Engineer: The target is a YbgC/FadM family acyl-CoA thioesterase from Gammaproteobacteria: MQSDNKNPVFSQVYRVYYEDTDAGGVIYHSNYLKFMERVRTEWLRSFGYSQHELAKEGLLFVVYSIALRYLAPGRLDDELIVTATVKEAKRASFVFFQQIYKQCVDGDNVLLCEGDVRLSLIDGVHFKSKPLPVGFIDKFLS

The starting design is an 81-residue minibinder: GARFYRDPDPFRDGFVDFYLDADGRVYRPDDPDALTITVNRRRDGDRPPYYEVKIEFNDFPAQPSLAELDAMLHFLISLAQ

Computed backbone of the complex, before any changes:
Amino acid sequence: MQSDNKNPVFSQVYRVYYEDTDAGGVIYHSNYLKFMERVRTEWLRSFGYSQHELAKEGLLFVVYSIALRYLAPGRLDDELIVTATVKEAKRASFVFFQQIYKQCVDGDNVLLCEGDVRLSLIDGVHFKSKPLPVGFIDKFLS
Amino acid sequence: GARFYRDPDPFRDGFVDFYLDADGRVYRPDDPDALTITVNRRRDGDRPPYYEVKIEFNDFPAQPSLAELDAMLHFLISLAQ
Repeated sequence: MQSDNKNPVFSQVYRVYYEDTDAGGVIYHSNYLKFMERVRTEWLRSFGYSQHELAKEGLLFVVYSIALRYLAPGRLDDELIVTATVKEAKRASFVFFQQIYKQCVDGDNVLLCEGDVRLSLIDGVHFKSKPLPVGFIDKFLS
Repeated sequence: GARFYRDPDPFRDGFVDFYLDADGRVYRPDDPDALTITVNRRRDGDRPPYYEVKIEFNDFPAQPSLAELDAMLHFLISLAQ
């Protein structure tokens, strides 16, 4: 069943490894940010953009604000579904809405964390913001 | 260094400004807006409590490492419990 034609949802699945957790087997809070960043990287790659290649052209995407809700803990060996949707696009920045679910075999998936991540495109030489390329956002909203 | 305000119920309406100077570049006291982390503990009805976290980065070359960020988040969330 497809959703309506609003902004599409991109997702990846990650297994929680021992290195991702504290001594009690609970995911470090910062590792949710790591998983979200990896999904944004793969989202960009799915449209033919590599951060490595953009960096060669002096272009960097940087996060300048994050607003999250930590709703429930994730644990060692959980499978996580990490999502990304473009929520908003402006001349020099855009916002992802991202969610992290624990995948469950015998019930509904559990929402662990969600929130907004705002990014700017910057000139990696002078560290000044740049406008998004013309048509950049249009590729991702349809 | 870490700074925070203490009161009887800081977790409902308060902000804890946290300046972390790992090497004196990212969280210097003379640049209080370089990084701001705010943690608020919330409860919605019968649900378990959850944490609202806001992070703002204002000095892009001097962003914290993931390990530094985790230490700050762990500290702030522990205070909010």

Where do they meet?

Analyst: The binder's fifth strand pairs with the target's Y64–Y70 strand through backbone hydrogen bonds from binder Y51, V53, I55 and F57. Its helix lies against target Y28, H29, S30, L33 and K34. Every structure and binding effect here is inferred by computation, not observed.

Engineer: Call the best design so far the parent sequence. Is it true that I37→L, Y51→F and L66→V would leave binding unaffected?

Analyst: No, predicted binding drops. Position 37 is off the interface, and F51 keeps the backbone bond to target Y70. In the helix, L66 rests on target S30 and K34, whereas the shorter valine only grazes S30, and binder D70 loses its bond to the target's H29 backbone. That lost reach may be the cost.

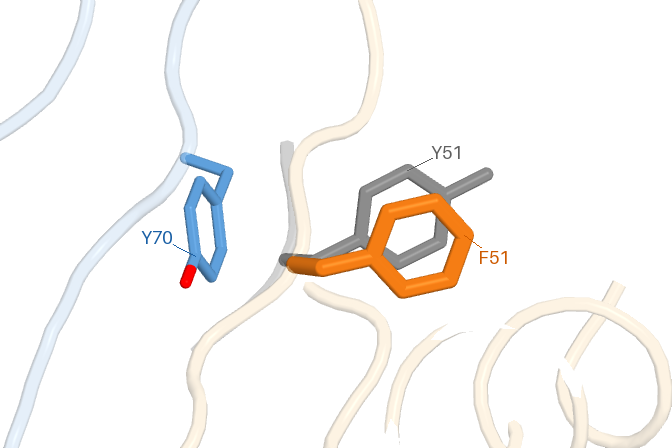
Y51→F beside target Y70, with the old side chain gray, the new one orange and target residues blue. Each close-up shows one of several predicted models, with close polar atoms joined by dashes; the description keeps to bonds found in a majority of the models.

Engineer: Do Y50→L, F57→L and D70→N make this a better binder?

Analyst: No, a far worse one in prediction, with no reliable pose. In the parent sequence, Y50 lies on target R69 and L71, F57 covers V63, Y64 and I66, and D70 hydrogen-bonds to the target's H29–S30 backbone. Two rings and a charge go together, so blame is unclear.

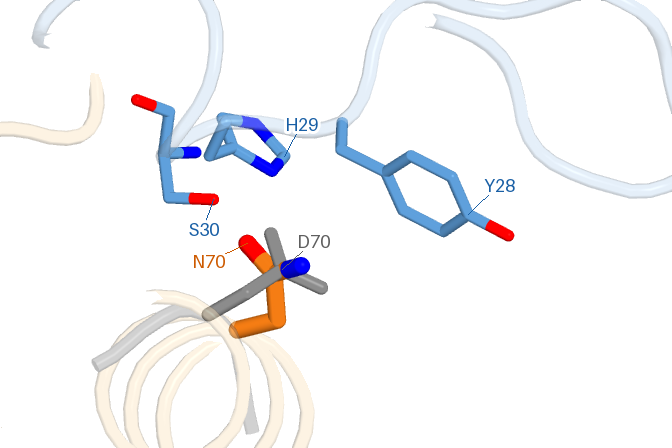
D70→N, laid onto the parent sequence's pose, with target Y28, H29 and S30.

Engineer: Does the Y50→F, I55→V, D70→L variant enhance binding?

Analyst: No, it greatly reduces predicted binding, and placement becomes uncertain. The two strand mutations are conservative, but leucine's side chain cannot accept D70's hydrogen bonds, making it the likeliest cause.

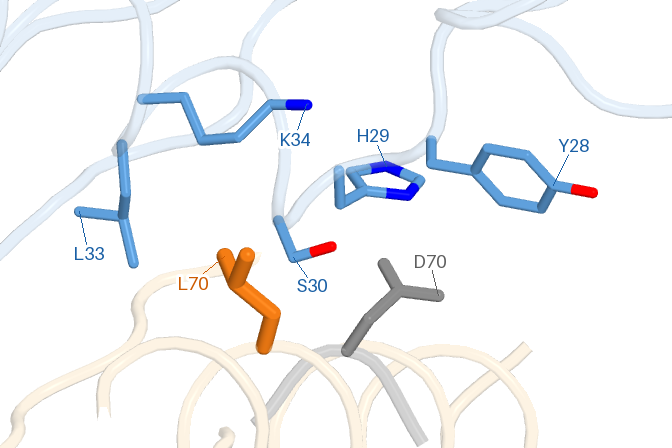
D70→L with target Y28, H29, S30, L33 and K34.

Engineer: Consider Y51→H. Does it raise, lower or preserve binding?

Analyst: It roughly preserves predicted binding, and the parent sequence stays. The bond to target Y70 uses the backbone, so histidine keeps it. Binder E52 and L69 slip off target R69 and L33 at little apparent cost.

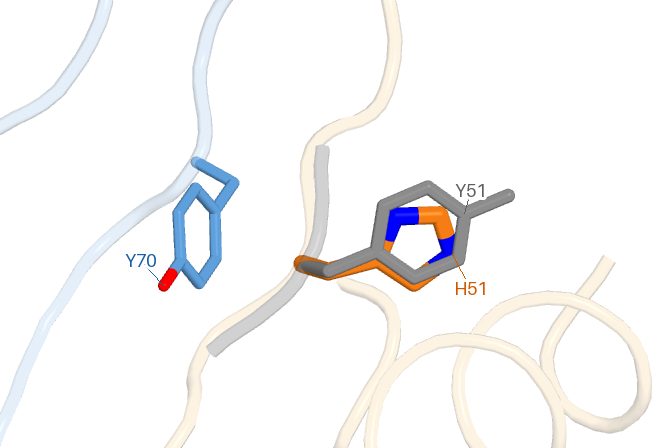
Y51→H beside target Y70.

Engineer: Would V53→I, F60→Y and L66→V tighten or loosen the grip?

Analyst: Loosen it sharply, by prediction, leaving no dependable complex. V53 sits against target Y70 and F60 against target V62. Extra bulk or a hydroxyl may fit poorly there, while L66 is shortened again.

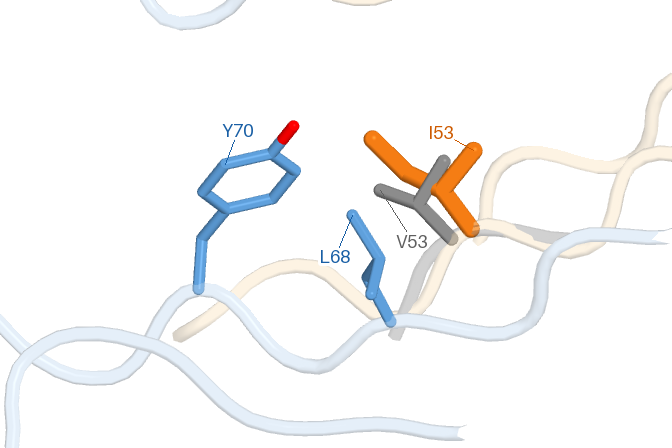
V53→I with target L68 and Y70.

Engineer: Is binding unaffected by R47→E, E52→D, E56→A and L66→V?

Analyst: No, it is expected to fall steeply, with no trustworthy pose. R47 has no steady contact and E56 only brushes the target, but E52 lies against target R69. Shortening both E52 and L66 may remove support from strand and helix together.

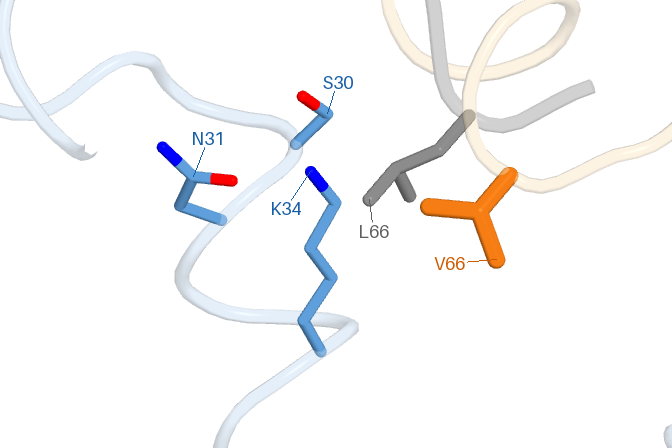
L66→V with target S30, N31 and K34.

Engineer: Do F4→R, D9→V and Y51→L make a better binder?

Analyst: No, it is predicted to be about the same, so they are not kept. Positions 4 and 9 are off the interface, and leucine retains the backbone bond to target Y70. Binder E52, D70 and L73 each shed a contact without evident penalty.

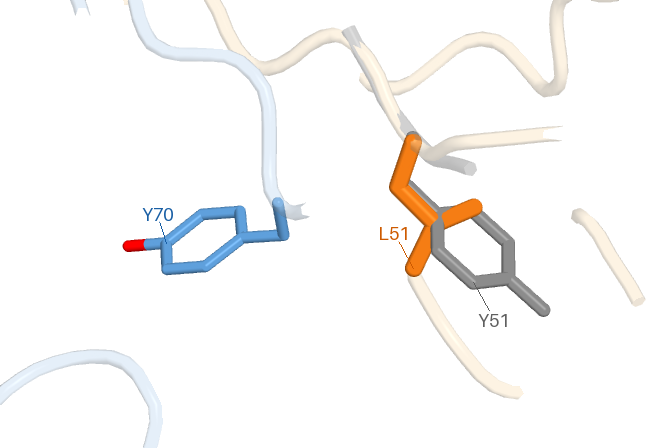
Y51→L beside target Y70.

Engineer: Does the R47→N variant enhance binding?

Analyst: No, predicted binding is essentially unaltered, and the parent sequence stands. Neither side chain steadily touches the target from this loop, so the charge seems dispensable.

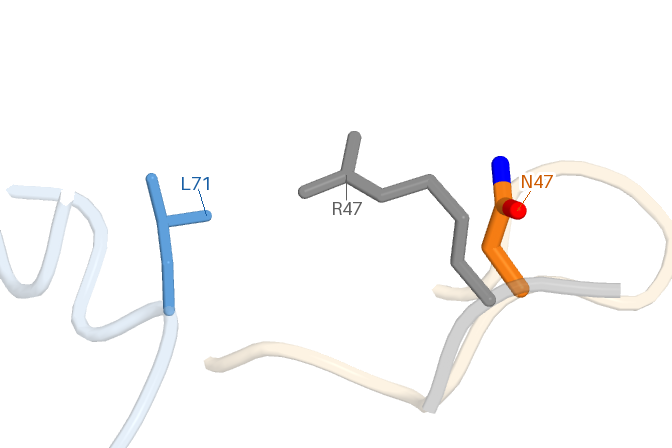
R47→N with target L71.

Engineer: Consider E52→S, F57→H, F60→V and P61→L. Is binding raised, lowered or preserved?

Analyst: Lowered greatly in the model, which cannot settle on a pose. F57 and F60 cover the target's largely hydrophobic V62, V63, Y64 and I66. A polar histidine and a small valine probably cover them poorly, and losing proline may loosen the binder's loop.

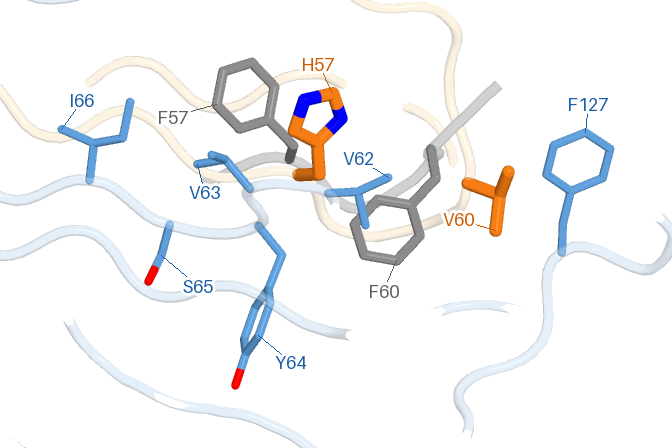
F60→V and F57→H, laid onto the parent sequence's pose, with target V62 through I66 and F127.

Engineer: Would D7→L, Y51→H, F57→L and L73→I tighten or loosen the grip?

Analyst: Tighten it, by prediction, and this becomes the parent sequence. Position 7 is off the interface, H51 keeps its backbone bond, and I73 still meets target H29. L57 holds target V63 and Y64 but loses I66, and binder E52 leaves target R69. These contacts don't explain the gain.

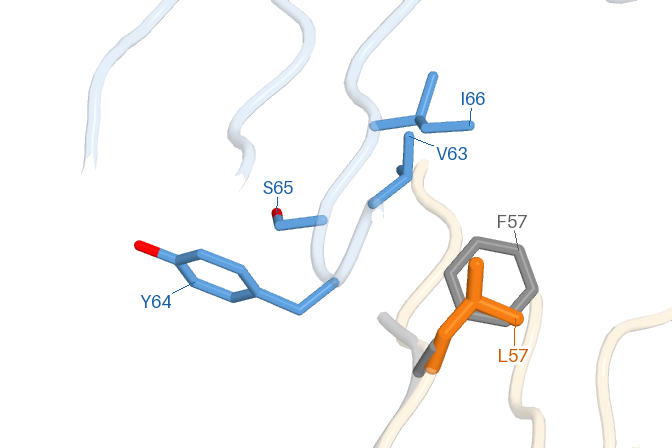
F57→L with target V63, Y64, S65 and I66.

Engineer: Would Q63→R, L69→G and I77→T leave binding unaffected?

Analyst: No, computed binding drops heavily, and the pose is unresolved. Q63 and L69 touch the target only lightly, but glycine tends to destabilize helices, and threonine offers target H29 less nonpolar surface than I77 does. Either could matter.

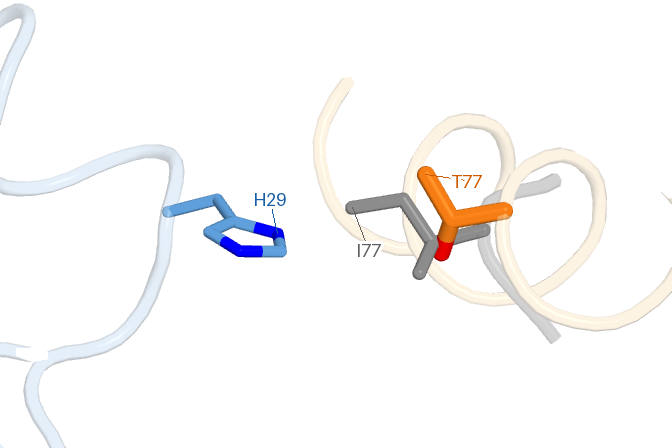
I77→T beside target H29.

Engineer: Do E56→M, F60→L and D70→V make it a better binder?

Analyst: No, a worse one in prediction. Binder F60 now spans target L60, V62, I122 and F127, whereas leucine reaches only I122. V70 touches target S30 but gives up the Y28 contact and the H29 backbone bond. These losses seem to outweigh M56 meeting target S65 and binder Q63 bonding to target V63.

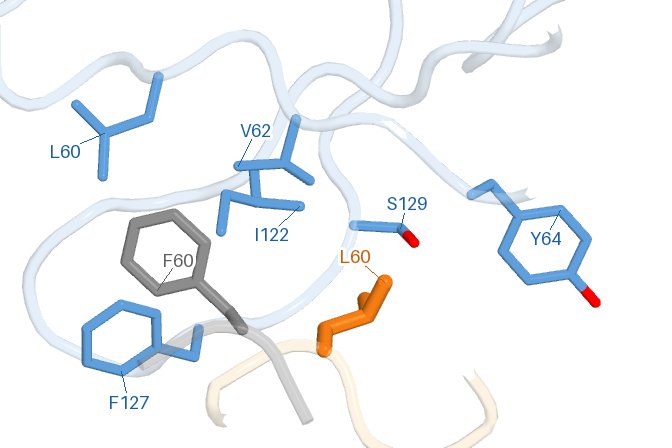
F60→L with target L60, V62, Y64, I122 and F127.

Engineer: Does the D17→P, I55→V, L66→S, D70→F variant enhance binding?

Analyst: No, predicted binding is much reduced, with no credible placement. The helix loses both the leucine against target S30 and K34 and the aspartate bonded to target H29. Valine may pack less well on target I66, and proline could disturb the binder's second strand.

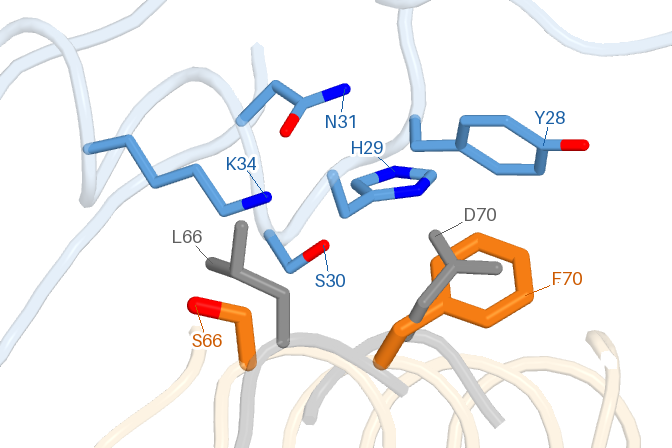
D70→F and L66→S with target Y28, H29, S30, N31 and K34.

Engineer: Consider D44→Q, V53→A, I55→K and I77→N. What happens to binding?

Analyst: It is predicted to fall a long way, and no firm pose emerges. D44 is peripheral, but V53, I55 and I77 rest on target Y70, I66 and H29. Shrinking the first and making the others charged or polar probably undoes that packing.

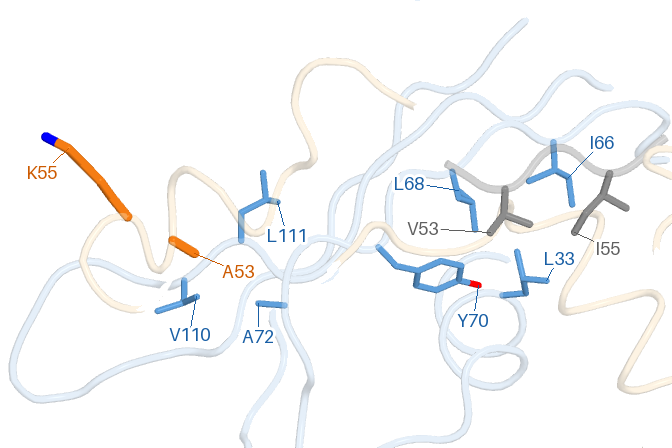
V53→A and I55→K, laid onto the parent sequence's pose, with target residues including L33, I66, L68 and Y70.

Engineer: Would I55→A, E56→P and L57→V tighten or loosen the grip?

Analyst: Loosen it greatly, the model suggests, with the pose left in doubt. Proline may distort the pairing strand between the backbone bonds to target I66 and Y64, while both its neighbours lose packing surface.

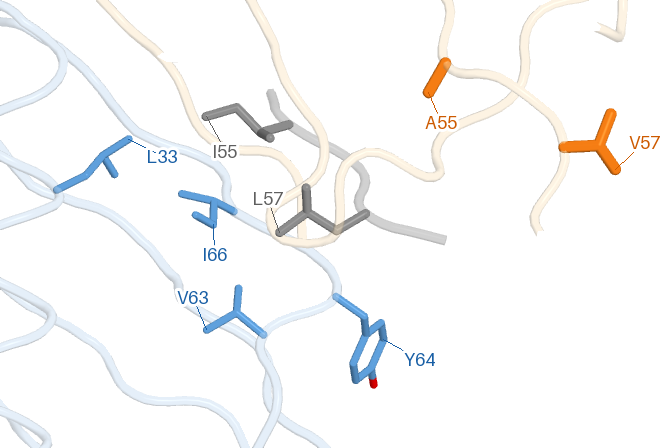
L57→V and I55→A, laid onto the parent sequence's pose, with target L33, V63, Y64 and I66.

Engineer: Is it true that H51→F would leave binding unaffected?

Analyst: No, predicted binding rises, giving a new parent sequence. The backbone bond to target Y70 persists, and binder P61 now meets target F127, some way off. Phenylalanine may steady the strand, but the local contacts don't reveal why it helps. It does suggest that F51 was not the first variant's problem.

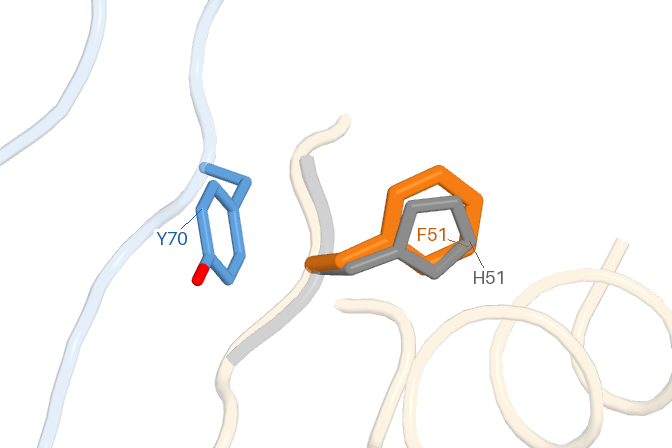
H51→F beside target Y70.

Engineer: Do K54→R, L57→F and H74→S make a better binder?

Analyst: Yes, in prediction they do, and all are carried forward. The restored F57 reaches target I66 again, and S74 hydrogen-bonds to target H29 where histidine had no steady contact. R54 only skims target I66 and A67, whereas lysine rested on A67. Either added contact could account for the gain.

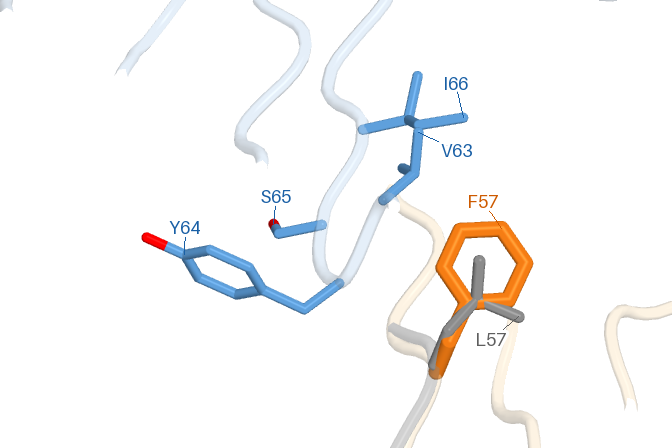
L57→F with target V63, Y64, S65 and I66.

Engineer: Does the F51→R, V53→I, F57→A, F60→Q variant enhance binding?

Analyst: No, it strongly reduces computed binding. The strand's backbone bonds survive, but A57 loses the packing on target V63, Y64 and I66, and Q60 leaves target V62 and I122. Binder E56 and D70 each lose a hydrogen bond too. Strand pairing alone appears insufficient.

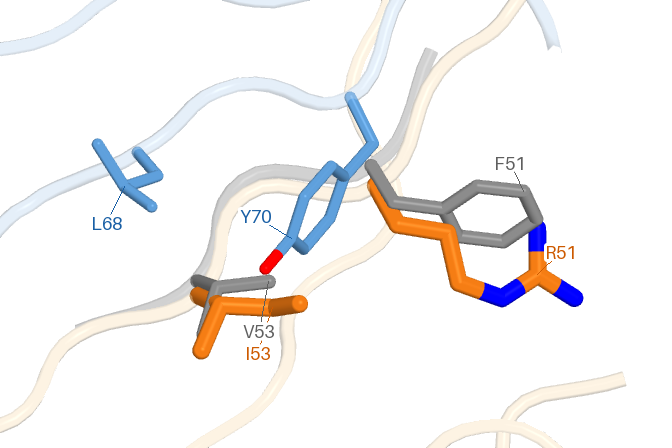
V53→I and F51→R with target L68 and Y70.

Engineer: Consider F11→M, F51→W and F60→V. Do they raise, lower or preserve binding?

Analyst: They lower predicted binding greatly. Yet M11 still meets target Y28, W51 bonds to Y70, V60 touches V62 and I122, and binder Q63 gains a bond to target V63. The contacts don't explain the drop, though valine may fill less space than the ring.

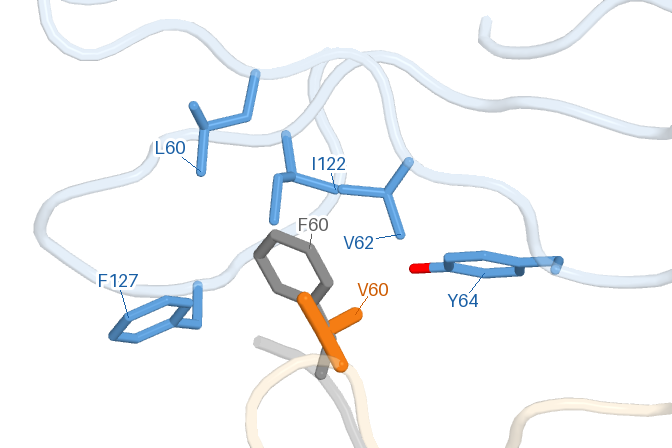
F60→V with target L60, V62, Y64, I122 and F127.

Engineer: Which design is best overall?

Analyst: The one carrying D7→L, Y51→F, K54→R, L73→I and H74→S. It has a confidently modelled interface and is predicted to bind far better than the start: GARFYRLPDPFRDGFVDFYLDADGRVYRPDDPDALTITVNRRRDGDRPPYFEVRIEFNDFPAQPSLAELDAMISFLISLAQ

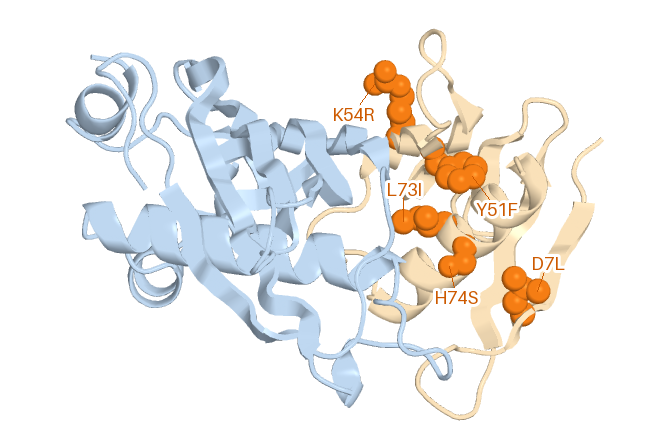
The final complex, with the target pale blue, the binder pale orange and side chains that differ from the start as orange spheres.

Engineer: What does this target want from a binder?

Analyst: The predictions favor an unbroken strand whose positions 51, 53, 55 and 57 pair with target Y70, L68, I66 and Y64. Position 51 tolerates several side chains, with phenylalanine preferred over histidine. V53 and I55 supply branched hydrophobic packing, and Y50 covers target R69 and L71. Position 57 suits phenylalanine or leucine, and F60 offers a ring to target V62 and I122.

On the helix, they favor L66 against target S30 and K34, D70 bonded to the H29–S30 backbone, and I73, S74 and I77 around target H29.

They disfavor small or polar replacements at the hydrophobic positions, loss of D70, proline in the pairing strand and glycine in the helix. Those warnings come from combined mutations, so each position's share remains uncertain.